# Nanobody design against a Pseudomonas AprI/Inh family inhibitor

The target was an AprI/Inh family metalloprotease inhibitor from Pseudomonas. Its site combined strand residues with surrounding loops and a little helix.

Target sequence: MTPHTLSRKAAIWLAATLMMFYGAMSMASSLRLADPSELVGHWQLQQEARPGTACTLDLLQNAALGAGADCLSQWVGEAVVGWFPEPDGIAITGREGSKVIFFSRQQEGVYEARLKADELIVLQRAAN

Starting nanobody (VHH): EVQLVESGGGLVQAGGSLRLSCVASGINIEDRVLAWYRQPPGNERDWVATIMGAKRFYADSVKGRFTVSRDNAKNTLYLQMNSLEPEDTATYYCWDYKENIWGQGTLVTVSS

Structure prediction before any mutation:
């Protein structure tokens, strides 16, 4: 039942039925990642439990955060100043370069993270 | 085709140093987001370090001991690992963000 010589169509079909067996690896076409320059720009942060608390967050080309960094800093309880991409999402960094919070990719252009009290926050592209 | 090949792993005593290399072909590393990850035996792959433009980022567990760098002329990413601890034992992989490509890994074993 391991089709090592089958076509890509057959492998994809079998991979879909065995998703739990191989998990997150090469089974999903969503593994294609955006160029870092495509992540640069204006995003919107929103706490799901507190709809009136939306902020803008700017991701800058030099791996810095722009507008909205102070807002996110307040939510996470420490200063955030930078970002970098990972296979599964976007890491947000503090002044010493350590990861402070991680936004997991849910779909193209939509990322989620959890704050200390298990509050869900969403990062989405802003309309500009 | 893009290819990443890690090397430089081996057995080292605690407190020792190693430098890992990741030679790239099919891409020019100068403008790339590149990272090192490691997978300890029987565990999930963990982030170690990322280089993005002039910025370098490190996991808390390796900060101050590990340094990521690149040599554009050799198209090579490096990880200098100092003050190694047994907890650093893992297979180390380099990763290119844009192509979502991993190397095959190089094993580092740190003995006490």
């Amino acid at each position: 039942m391991t089709p090592h010589t089958l076509s890509r169509k057959a492998a994809i079909w079998l991979a879909a039925t065995l998703m739990m067996f191989y998990g997150a690896m090469s089974m999903a076409s969503s593994l294609r990642l955006a160029d870092p320059s495509e992540l640069v720009g204006h995003w919107q942060l929103q706490q799901e439990a507190r709809p009136g608390t939306a902020c803008t967050l700017d991701l800058l080309q030099n791996a810095a955060l722009g507008a909205g960094a102070d807002c996110l800093s307040q939510w996470v309880g420490e200063a955030v100043v930078g970002w970098f991409p990972e296979p599964d999402g976007i890491a947000i960094t503090g002044r010493e370069g350590s990861k402070v919070i991680f936004f997991s990719r849910q779909q193209e252009g939509v990322y989620e993270a959890r704050l200390k009290a298990d509050e869900l926050i969403v990062l989405q592209r802003a309309a500009n | 085709e893009v290819q990443l090949v890690e090397s430089g792993g081996g057995l080292v005593q605690a407190g020792g140093s190693l430098r890992l290399s990741c030679v790239a072909s099919g891409i020019n590393i100068e403008d790339r987001v590149l990272a090192w990850y490691r997978q300890p035996p029987g565990n999930e792959r963990d982030w170690v370090a990322t280089i993005m433009g002039a910025k370098r980022f490190y996991a808390d567990s390796v900060k101050g001991r590990f340094t990521v760098s690149r040599d554009n002329a050799k198209n090579t990413l490096y990880l200098q690992m100092n003050s190694l601890e047994p907890e650093d034992t893992a297979t180390y992989y380099c990763w290119d963000y844009k192509e979502n490509i991993w190397g095959q890994g190089t094993l580092v074993t740190v003995s006490s």

All structures and changes in binding described here were computed, not measured. Numbering runs sequentially along each chain, without an antibody scheme.

The target's Trp83 to Pro87 lay central to the site, flanked by Leu33 to Pro36, Ala63, Thr93 and the Glu96 to Lys99 loop. Every change was made in the nanobody, and each variant was compared with the parent sequence, meaning the best design up to that point.

1. Val33 to Phe with Asn100 to Phe was predicted to weaken binding greatly. Val33 in CDR1 had rested on target Pro36 and Pro85, and Asn100 in CDR3 on target Leu33. The variant could not be placed reliably, perhaps because one or both rings were too bulky.

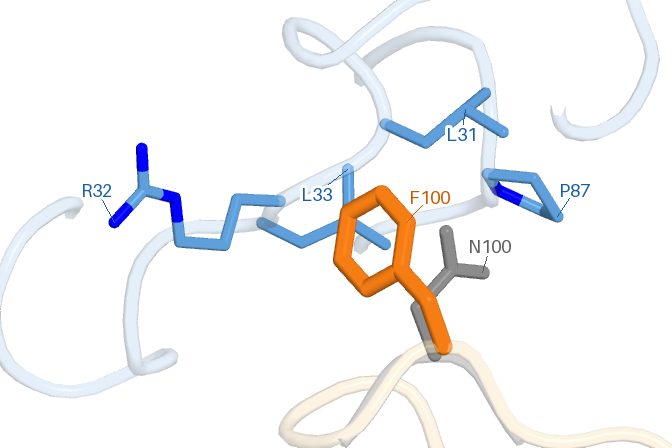
Asn100 to Phe near target Leu31, Arg32 and Leu33, with the old side chain gray, the new one orange and target residues blue. Only one of the repeated predictions is pictured each time, with dashes for its possible hydrogen bonds; the text counts only contacts that most of the models share.

2. With Lys98 to Arg, predicted affinity was far lower. This CDR3 lysine had formed a salt bridge with target Asp35. Arginine keeps the positive charge, yet no dependable complex emerged, a result the contacts did not explain.

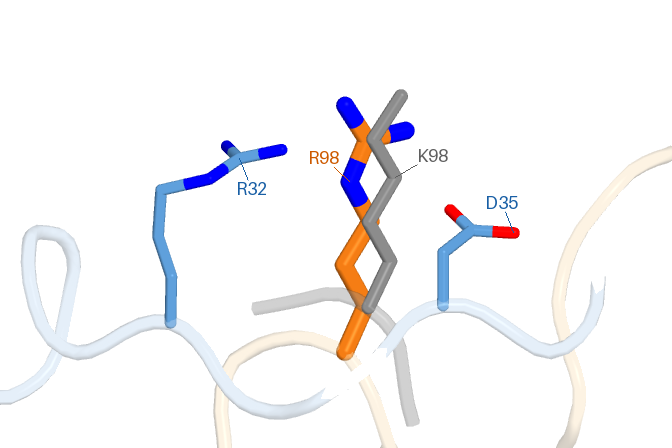
Lys98 to Arg beside target Arg32 and Asp35.

3. Phe57 to Tyr and Tyr58 to Lys, both in CDR2, were together expected to reduce affinity sharply. Phe57 had lain against target Ala63, Phe84, Thr93 and Gly97, while Tyr58 only grazed target Gly97 and Ser98. The binding mode became uncertain. An added hydroxyl may have suited that largely nonpolar patch poorly, though the lysine could also have contributed.

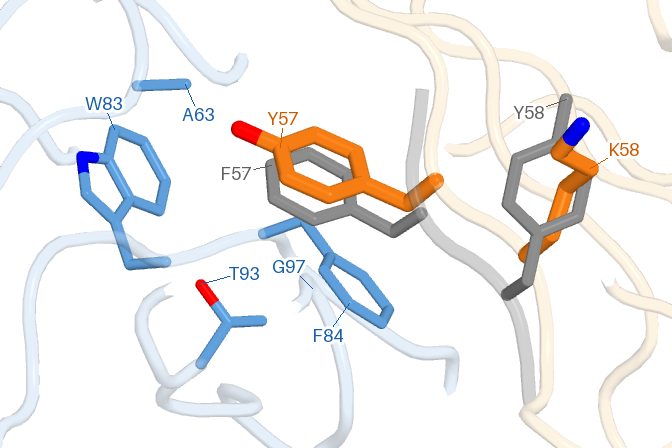
Phe57 to Tyr and Tyr58 to Lys, with target Ala63, Phe84, Thr93 and Gly97.

4. Thr50 to Met was predicted to destabilize the complex severely. The short CDR2 threonine had sat against target Phe84. Methionine gave no trustworthy placement, suggesting little room for a longer side chain.

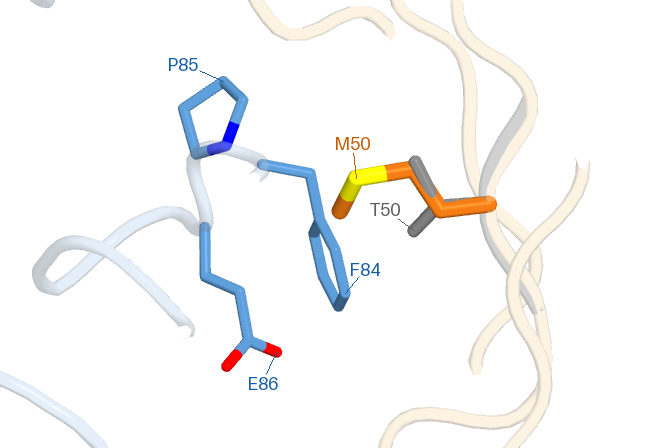
Thr50 to Met beside target Phe84, Pro85 and Glu86.

5. For Tyr58 to Asn with Asn100 to His, predicted affinity decreased steeply. The nanobody's Tyr58 had made only glancing contact, and its Asn100 had touched target Leu33. With the new arrangement unresolved, neither change could be singled out.

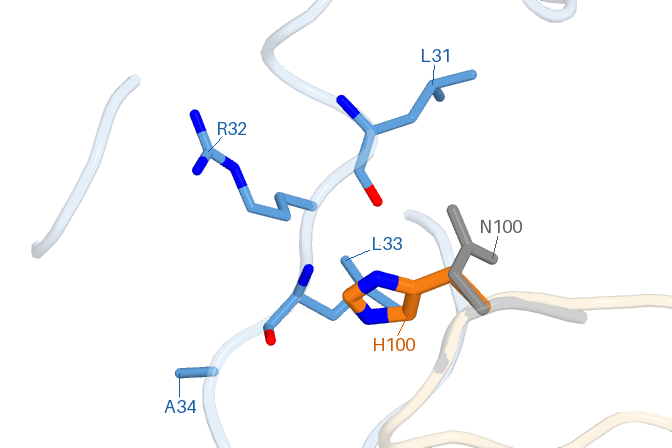
Asn100 to His near target Leu31 to Ala34.

6. Met52 to Trp with Lys98 to Arg was predicted to strengthen binding. Met52 in CDR2 had contacted target Ala63, Trp83 and Phe84. Tryptophan kept these and reached target Pro36 and Pro85, while Arg98 preserved the salt bridge to target Asp35. A broad ring suits aromatic and proline surfaces, and Arg98 alone had fared badly, so Trp52 was the likelier cause, although it was never tested alone. Both changes entered the parent sequence.

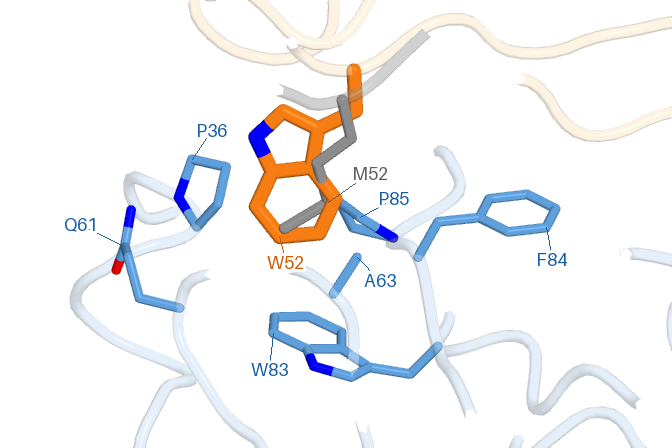
Met52 to Trp among target Pro36, Ala63, Trp83, Phe84 and Pro85.

7. Tyr58 to Ile with Trp95 to Ala gave a much lower predicted affinity. Trp95 in CDR3 had covered target Leu33, Glu86 and Pro87, whereas alanine merely brushed Leu33. Position 58 remained peripheral. The nanobody shifted, losing hydrogen bonds from its Tyr37 to target Glu86 and from its Tyr97 to the target Ala34 backbone. New contacts, including a Tyr97 hydrogen bond to the target Pro85 backbone, apparently could not compensate. Removal of the large ring was the more plausible cause.

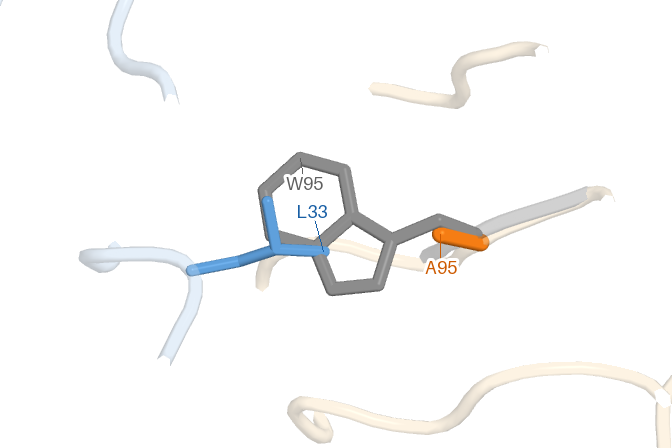
Trp95 to Ala beside target Leu33.

8. Asn100 to Ile was predicted to weaken binding substantially. In the current parent sequence, Asn100 both touched target Leu33 and hydrogen-bonded to the target Leu31 backbone. Isoleucine's side chain cannot make that bond, which may be why no convincing complex was found.

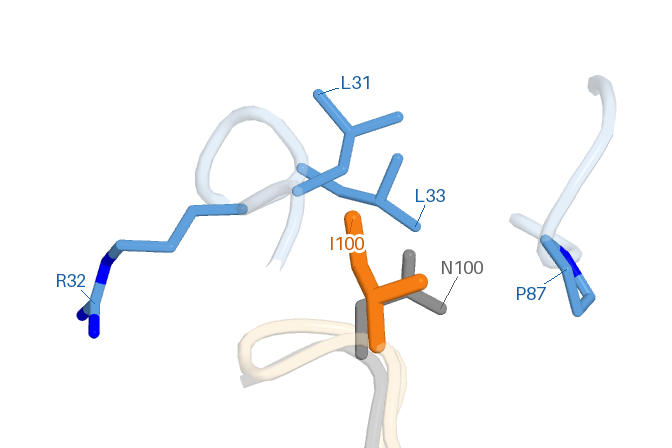
Asn100 to Ile near target Leu31, Arg32 and Leu33.

9. Thr50 to Ile with Tyr97 to Asn was expected to reduce affinity heavily. Tyr97 in CDR3 had spanned target Leu33 to Pro36 and Pro85, and hydrogen-bonded to the target Ala34 backbone. The variant had no clear binding mode. Asparagine probably could not cover that surface, and isoleucine may have crowded target Phe84.

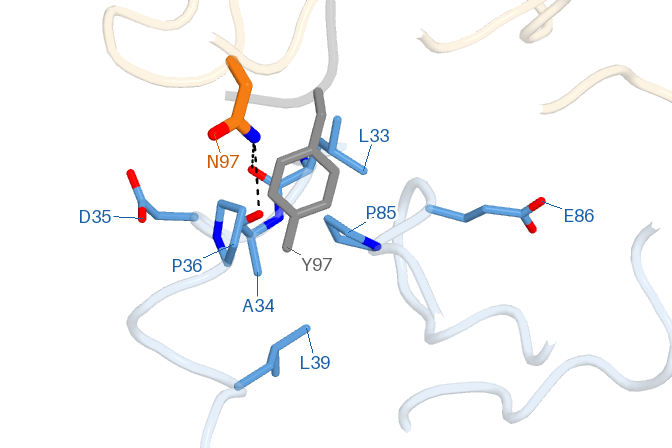
Tyr97 to Asn, with target Leu33 to Pro36 and Pro85.

10. Predicted affinity was far lower after Trp52 to Tyr and Phe57 to Tyr. The original rings had both pressed on target Phe84, with Trp52 also reaching target Trp83 and Pro85. Although both positions stayed aromatic, the fit became unreliable. The smaller ring at 52 or either new hydroxyl could have been responsible.

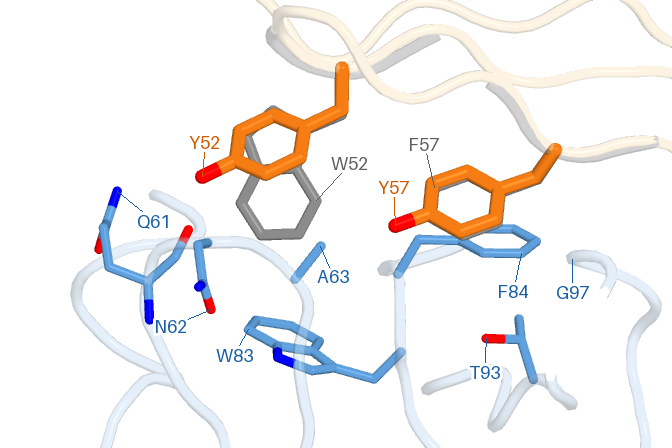
Trp52 to Tyr and Phe57 to Tyr, with target Ala63, Trp83, Phe84 and Thr93.

11. Val33 to Trp with Asn100 to Met was predicted to destabilize the complex markedly. Val33 had been touching target Pro85, and Asn100 target Leu31 and Leu33. No credible pose remained, consistent with crowding at 33, loss of the polar amide at 100, or both.

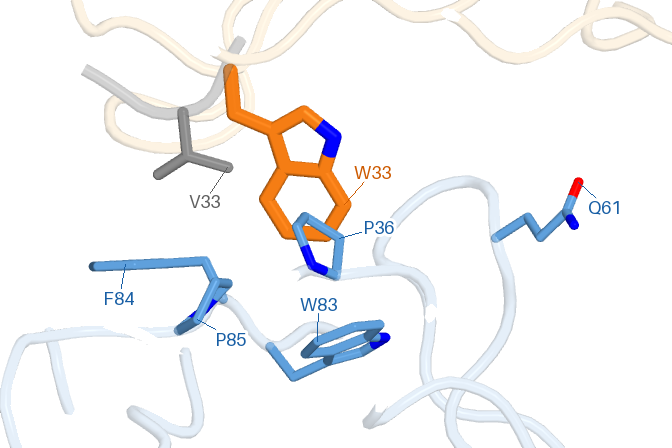
Val33 to Trp near target Pro36, Trp83 and Pro85.

12. With Phe57 to Asp and Tyr58 to Arg, predicted affinity decreased drastically. Phe57 had covered target Phe84, Thr93 and Gly97, with Tyr58 at the rim. The new contacts could not be established, but a short, charged aspartate would be a poor partner for the target's phenyl ring.

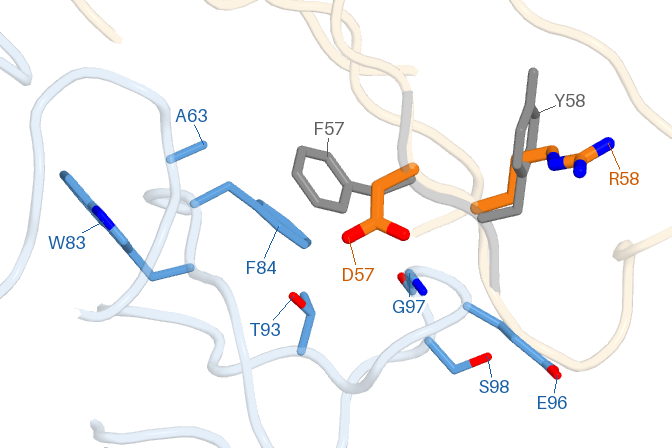
Phe57 to Asp and Tyr58 to Arg, with target Phe84, Thr93, Gly97 and Ser98.

13. Thr50 to Ile, this time alone, was predicted to weaken binding greatly. Isoleucine is branched like threonine but larger and nonpolar, and the nanobody's placement became doubtful. As with methionine, this suggested that the spot beside target Phe84 needed threonine's small size, its hydroxyl, or both.

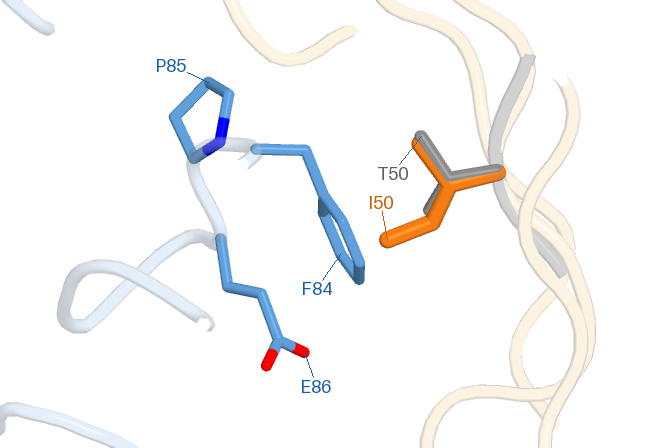
Thr50 to Ile beside target Phe84, Pro85 and Glu86.

14. Tyr97 to Arg with Asn100 to Ile was expected to reduce affinity by a wide margin. Both original residues had contacted target Leu33 and hydrogen-bonded to nearby target backbone. The complex was poorly defined, and since Ile100 alone had done similar harm, the arginine's own effect was unknown.

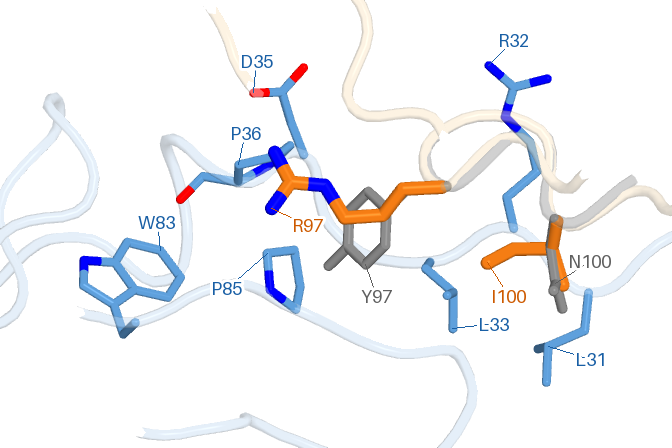
Tyr97 to Arg and Asn100 to Ile, with target Leu31, Leu33, Asp35 and Pro36.

15. Thr50 to Asn with Phe57 to Leu left predicted affinity much lower. Both original side chains had leaned on target Phe84, and the variant found no settled position. Keeping 50 polar and 57 hydrophobic was insufficient, suggesting that shape mattered at one or both.

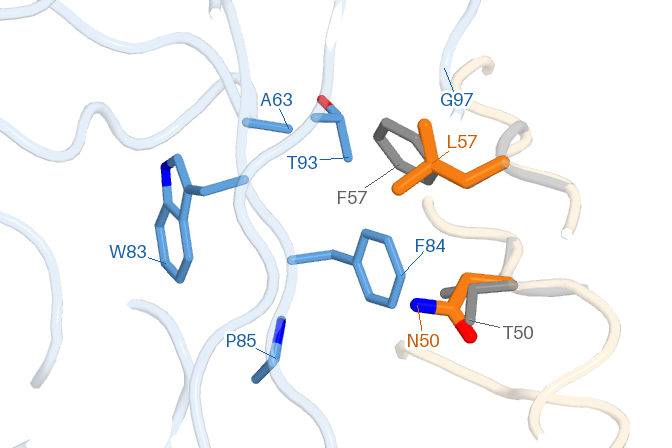
Thr50 to Asn and Phe57 to Leu, with target Ala63, Phe84, Pro85 and Thr93.

16. Trp52 to Asn was predicted to destabilize the complex strongly. The tryptophan had stretched across target Pro36, Ala63, Trp83, Phe84 and Pro85. The small polar amide gave no reliable structure, supporting the inference that this patch needed broad nonpolar cover.

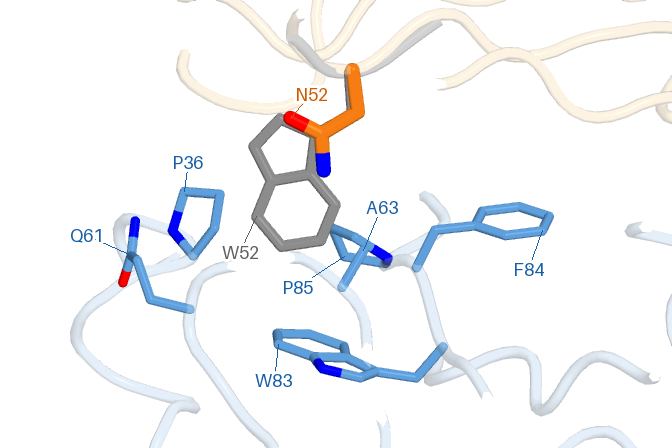
Trp52 to Asn among target Pro36, Ala63, Trp83, Phe84 and Pro85.

17. With Val33 to Ile, predicted affinity increased. Valine in the parent sequence had touched only target Pro85, while isoleucine also reached target Pro36. One extra carbon seemingly filled the space by the prolines without the bulk of the rings tried earlier. The change was carried into the parent sequence.

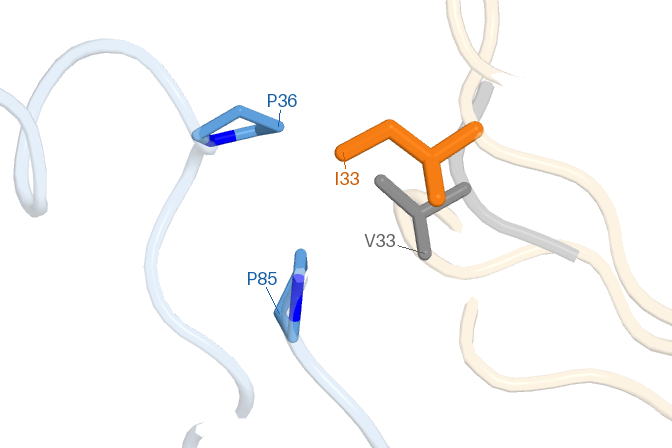
Val33 to Ile beside target Pro36 and Pro85.

18. Arg56 to Ile was expected to reduce affinity. Neither side chain at this CDR2 position made lasting contact with the target, so the interface offered no explanation. Arg56 was retained.

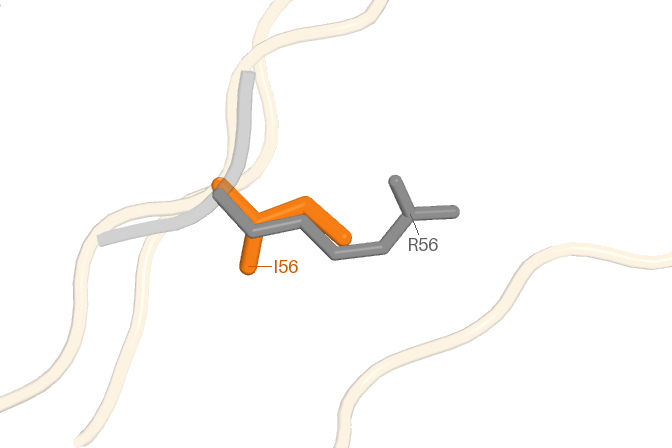
Arg56 to Ile, with no target residue near enough to be drawn.

The best design was variant 17, carrying Val33 to Ile, Met52 to Trp and Lys98 to Arg. Its predicted affinity was far higher than that of the starting nanobody, and its interface was modelled with confidence.

Final sequence: EVQLVESGGGLVQAGGSLRLSCVASGINIEDRILAWYRQPPGNERDWVATIWGAKRFYADSVKGRFTVSRDNAKNTLYLQMNSLEPEDTATYYCWDYRENIWGQGTLVTVSS

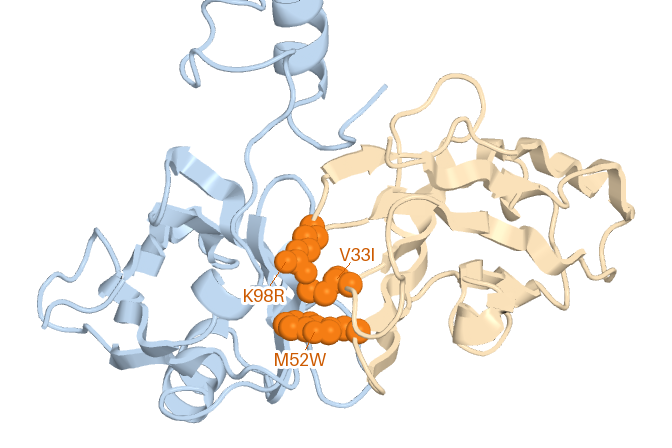
The whole final complex, with the target pale blue, the nanobody pale orange and side chains that differ from the start as orange spheres.

Against this target, the predictions favored close nonpolar cover of its Trp83, Phe84 and prolines. On the nanobody, that meant a medium aliphatic Ile33, a broad Trp52, and a compact Thr50 alongside Trp47 and Phe57 at target Phe84. Large aromatics at 95 and 97 covered target Leu33 to Pro36 and Pro85 to Pro87, helped by framework Trp102.

The favored design also kept hydrogen bonds from framework Tyr37 to target Glu86, and from framework Asp60 and Lys63 to target Ser98, though these were never varied. Polar Asn100 was preferred to isoleucine. Arg98 had no demonstrated benefit, and its salt bridge was not among the final contacts.

The predictions argued against larger hydrophobic residues at 50, a small polar one at 52, and replacing Arg56 with isoleucine. On the weaker evidence of paired changes, they also disfavored rings at 33 and replacing Phe57, Trp95 or Tyr97.